The target was an isochorismatase-like domain-containing protein from Actinomycetes.

Target sequence: MSDASTRFRKLEPWLVVIDPQNIFAAPDSDWASPFFADAIVNIRRLAADFGDRVLVTRWLPTADRDTSWGDYFLAWPFADEPPTDPLFDLVPEACDLSPHPTLDRPTFGKWGPEMEAVVGHAPRVVLTGVSTDCCVISTALAAADAGAYAIIAADACAGSTAENHAAALQVMGLYPPQLTVSDTASILAAHGG

Starting minibinder sequence: MDREDLARALEAQLERYPEAAYFIRRAIRKVREGLLEKVFRSYQKKRWFRRAVEAASVLEGFR

Nothing was measured in the lab; all structures and outcomes below were computed.

## Design 1: positions 20, 23 and 30

With glycine in place of Ala20, methionine in place of Phe23 and tyrosine in place of Lys30, the binder likely lost on binding against the starting sequence, the first baseline. Gly20 only grazed the target's Asp28, where alanine had packed, and Met23 gave up the target's Ala26. Tyr30 replaced a salt bridge to the target's Glu81 with a hydrogen bond. The binder's Tyr17 gained contacts with Asp28, apparently too little to compensate, though no single edit could be blamed.

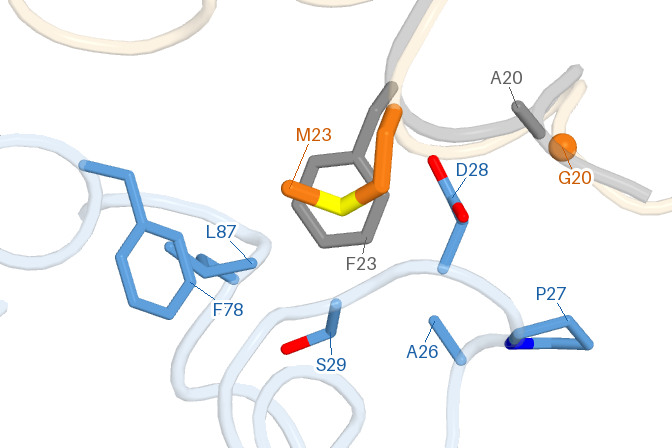
Methionine in place of Phe23 and glycine in place of Ala20 near target Ala26, Asp28 and Phe78, with old side chains gray, new ones orange and target residues blue. In every panel, a dashed line is a polar contact in that particular model; the text goes by what most predictions agree on, which may be fewer bonds.

## Design 2: position 26

With histidine in place of Arg26, affinity was estimated to be lower than the baseline's. From helix 2, arginine had formed salt bridges with the target's Glu81 and Asp85 and rested against its Leu87. The shorter, mostly neutral histidine only hydrogen-bonded to and packed against Glu81, probably leaving this acidic patch short of positive charge.

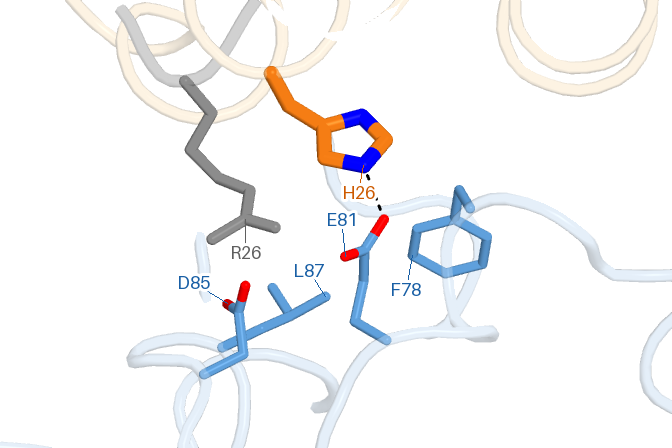
Histidine in place of Arg26, with target Phe78, Glu81, Asp85 and Leu87.

## Design 3: position 22

The variant with leucine in place of Tyr22 was predicted to bind as well as the baseline. Tyrosine, in helix 2, had lain against the target's Asn22 and Ala26, whereas leucine just brushed its Ala26 and Leu87. The ring seemed dispensable, but the edit was not kept.

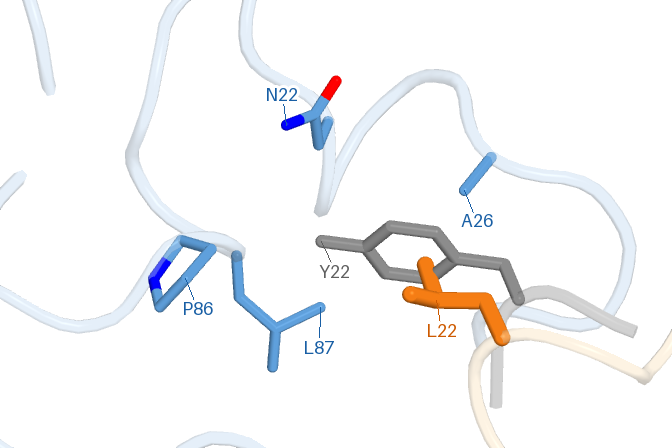
Leucine in place of Tyr22, with target Asn22, Ala26, Pro86 and Leu87.

## Design 4: position 23

Methionine in place of Phe23, on its own, likely tied with the baseline on binding. It kept the target's Asp28, Ser29 and Phe78 but lost its Ala26 and Leu87, while the binder's Tyr43 came to rest on Phe78. A flexible hydrophobic chain appeared to be a fair substitute for the ring. The baseline stayed unchanged.

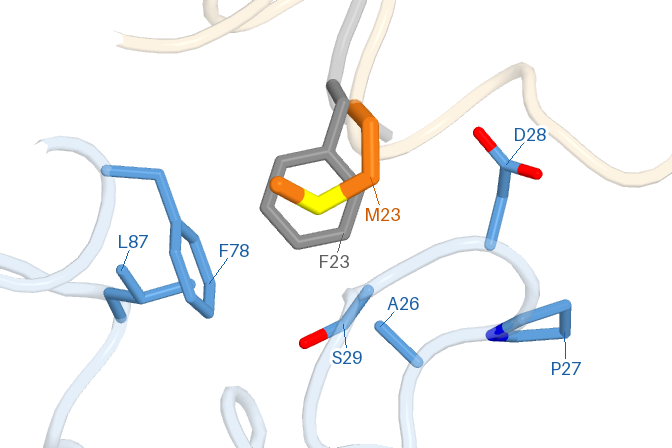
Methionine in place of Phe23, with target Ala26, Asp28, Ser29, Phe78 and Leu87.

## Design 5: position 23

Alanine in place of Phe23 put the estimated affinity far below the baseline's, and the complex could not be modelled reliably. A methyl group presumably could not fill the space that phenylalanine had occupied between the target's Ala26–Ser29 loop and its hydrophobic Phe78 and Leu87.

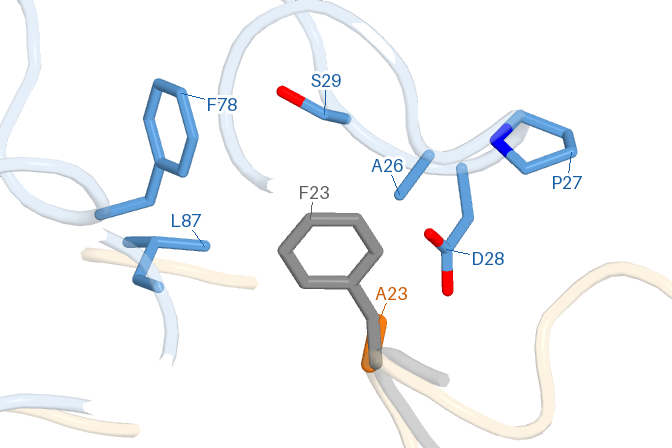
Alanine in place of Phe23, with target Ala26, Asp28, Ser29, Phe78 and Leu87.

## Design 6: position 46

With tyrosine in place of Lys46, the binder was predicted to bind far worse than the baseline, and its placement became uncertain. This loop lysine had formed salt bridges with the target's Asp28 and Asp30 and a hydrogen bond to the Asp28 backbone. A neutral ring could not supply that charge, the probable cause of the loss.

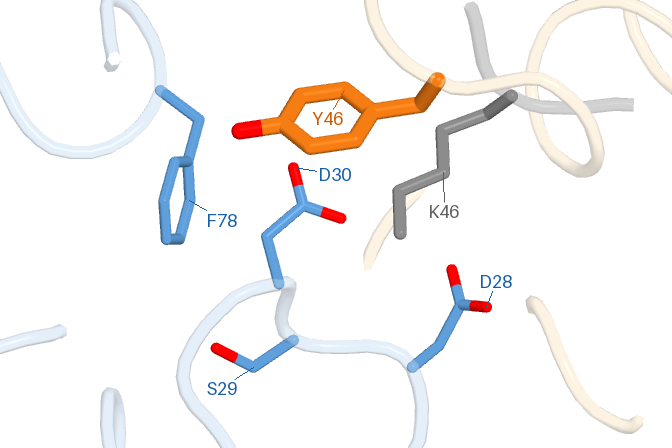
Tyrosine in place of Lys46, laid onto the earlier design's pose, with target Asp28, Ser29, Asp30 and Phe78.

## Design 7: positions 22, 41 and 46

Tryptophan in place of Tyr22, glutamine in place of Arg41 and glycine in place of Lys46 together likely lost heavily to the baseline on binding. No dependable binding mode emerged. Removing the lysine's salt bridges was a plausible cause, given Design 6, but the other two edits may have contributed.

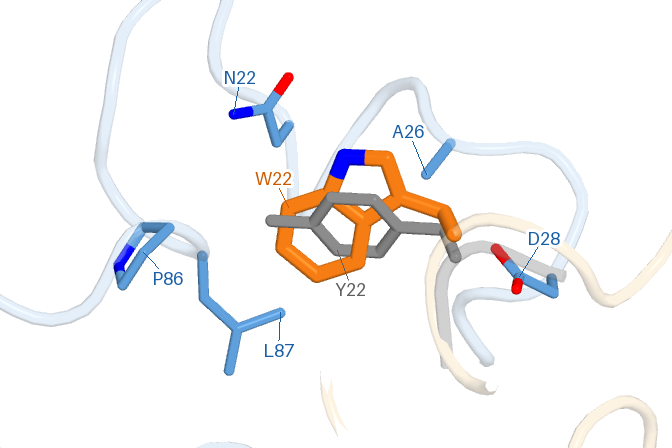
Tryptophan in place of Tyr22, with target Asn22, Ala26, Asp28, Pro86 and Leu87.

## Design 8: position 41

With methionine in place of Arg41, estimated affinity was close to the baseline's. Both side chains packed from helix 3 against the target's Pro77, suggesting that this contact relied on nonpolar length more than charge. The binder's Lys38 added a hydrogen bond to the Pro77 backbone. The edit was not carried forward.

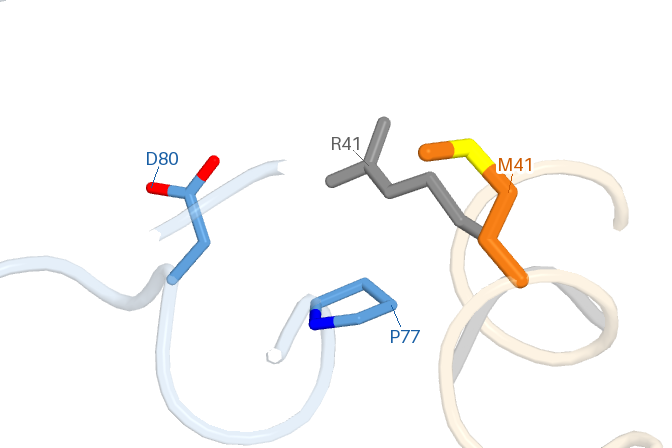
Methionine in place of Arg41, with target Pro77 and Asp80.

## Design 9: positions 22, 26 and 58

With leucine in place of Tyr22, histidine in place of Arg26 and glycine in place of Val58, the binder was predicted to bind better than the baseline. Leu22 packed against the target's Asn22 and Leu87. His26 lost arginine's salt bridges, but hydrogen-bonded to the target's Glu81 and nestled against its Phe78 and Leu87. The binder's Arg29 took over the salt bridge to Asp85 and leaned on Pro86, while its Lys30 added packing against Glu81. Position 58, in a loop, made no lasting target contact before or after.

Alone, Leu22 had tied and His26 had lost, and Gly58 was never isolated, so the gain could be credited only to the set. Arg29 may have supplied the charge pairing missing in Design 2. All three edits entered the new baseline.

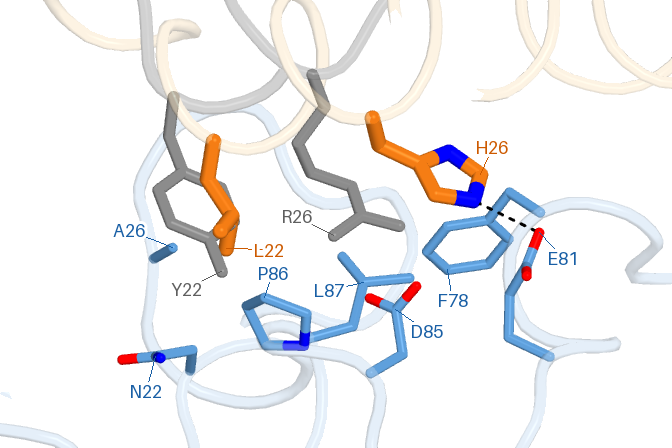
Histidine in place of Arg26 and leucine in place of Tyr22, with target Asn22, Phe78, Glu81, Asp85 and Leu87.

## Design 10: position 42

Asparagine in place of Ser42 likely lost by a wide margin to the new baseline, and left the binder without a trustworthy placement. Serine, in helix 3, had sat against the target's Phe78 and hydrogen-bonded to its backbone. The larger amide may not have fitted so close an approach.

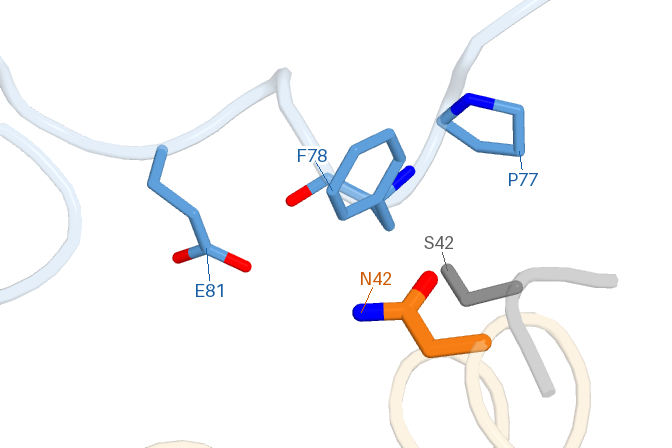
Asparagine in place of Ser42, with target Pro77, Phe78 and Glu81.

## Design 11: position 29

With aspartate in place of Arg29, affinity was estimated to be much lower than the baseline's. The salt bridge to the target's Asp85 and the packing on its Pro86 vanished, and aspartate found no stable partner. A short acidic side chain probably lacked both the reach and the charge for this spot.

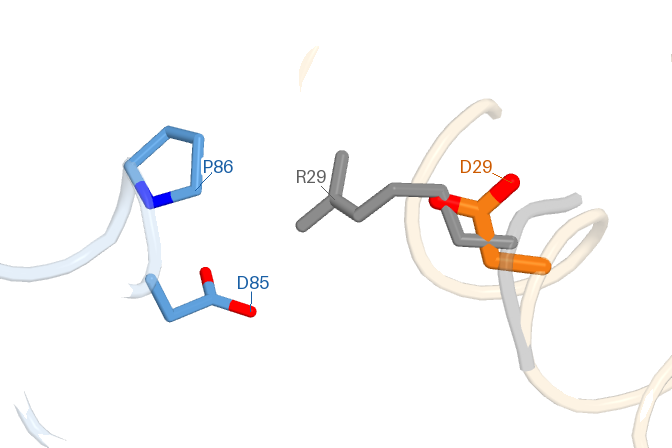
Aspartate in place of Arg29, with target Asp85 and Pro86.

## Design 12: position 19

The variant with lysine in place of Glu19 was predicted to bind about as well as the baseline. Either loop residue only skimmed the target's Pro27 and Asp28, so the charge reversal was probably too peripheral to matter. It was not retained.

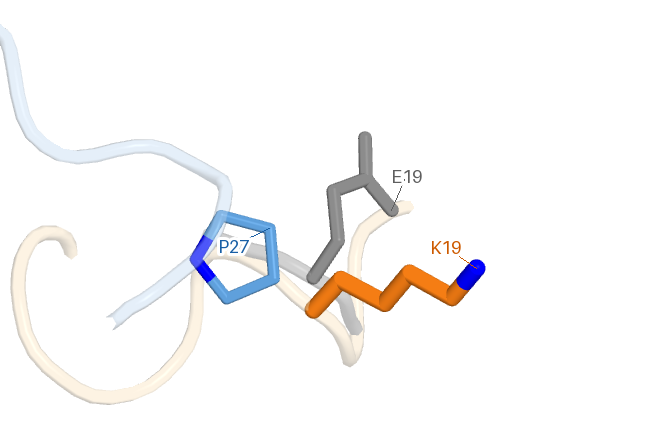
Lysine in place of Glu19, with target Pro27.

## Design 13: position 46

Glutamine in place of Lys46 likely fell far behind the baseline on binding, and the modelled complex was unreliable. Glutamine could still donate hydrogen bonds but could not form salt bridges with the target's Asp28 and Asp30. As with tyrosine, the result pointed to a need for positive charge.

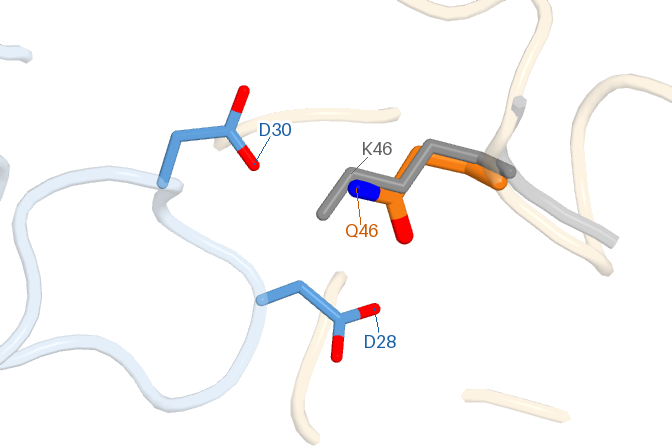
Glutamine in place of Lys46, with target Asp28 and Asp30.

## Design 14: position 23

With methionine in place of Phe23, now alongside the Design 9 edits, estimated affinity was higher than the baseline's. Methionine again kept the target's Asp28, Ser29 and Phe78 while releasing its Ala26 and Leu87. This time the binder's Leu22 picked up Ala26 and already covered Leu87, and its Arg41 gained a hydrogen bond to the target's Leu74 backbone. That support may explain why an edit that had tied in Design 4 now helped. Met23 joined the baseline.

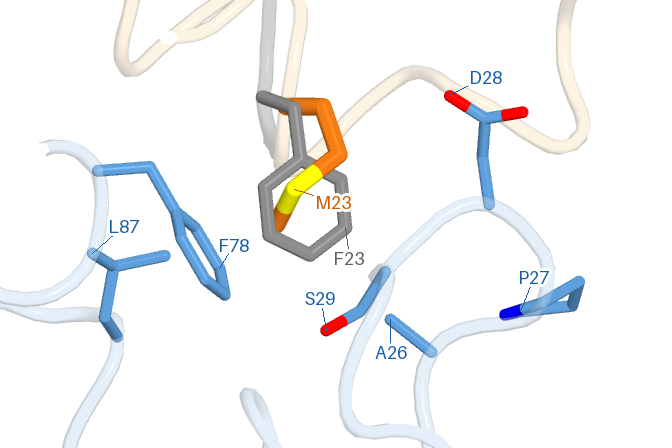
Methionine in place of Phe23, with target Ala26, Asp28, Ser29, Phe78 and Leu87.

## Design 15: position 23

With histidine in place of Met23, the binder was predicted to bind worse than the baseline. Histidine touched the same target residues, Asp28, Ser29 and Phe78, so the contacts alone did not explain the drop. Its polar ring may have suited Phe78 less than a hydrophobic side chain did.

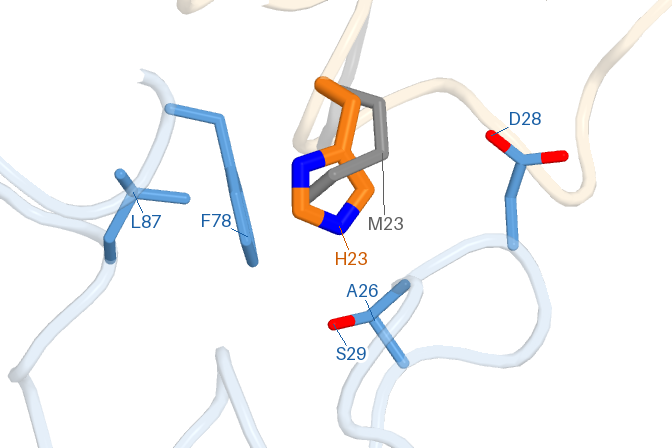
Histidine in place of Met23, with target Asp28, Ser29 and Phe78.

## Design 16: position 38

Glutamate in place of Lys38 likely lost badly to the baseline on binding. From helix 3, lysine had formed a salt bridge with the target's Glu81 and a hydrogen bond to its Asp80 backbone. Glutamate lost both and set a negative charge beside Glu81, probably repelling it. The binder's Arg41 also lost its bond to Leu74.

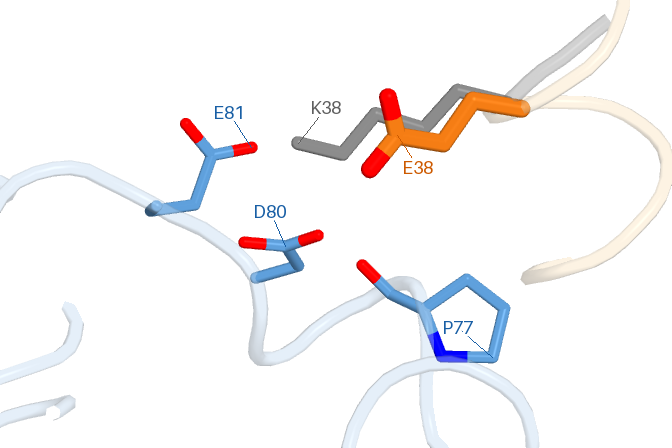
Glutamate in place of Lys38, with target Pro77, Asp80 and Glu81.

## Final design

Design 14, carrying Leu22, Met23, His26 and Gly58, was the best overall. It was predicted to bind far better than the starting sequence, with a confidently modelled interface.

Final sequence: MDREDLARALEAQLERYPEAALMIRHAIRKVREGLLEKVFRSYQKKRWFRRAVEAASGLEGFR

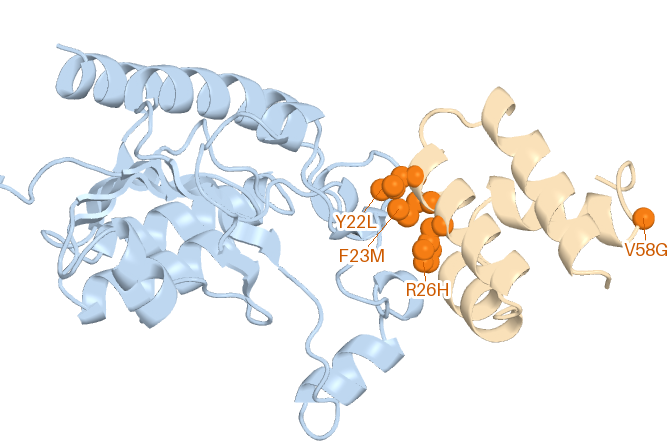
The final complex, with the target pale blue, the binder pale orange and side chains that differ from the start as orange spheres.

## What the target wants

The predictions favored positive charges facing the target's acidic loops: binder Lys46 at Asp28 and Asp30, Lys38 at Glu81, and Arg29 at Asp85. Lys30 also paired with Glu81 but was never edited alone.

Around the target's Phe78 and Leu87, they favored a sizeable hydrophobic residue at binder position 23 and a small serine at 42. Methionine at 23 came out ahead only with Leu22, His26 and Gly58 present, and His26 was favored only as part of that set. Binder positions 19 and 41 tolerated lysine and methionine, respectively.

The predictions argued against neutral residues at binder position 46, acidic ones at 29 or 38, alanine or histidine at 23, and asparagine at 42.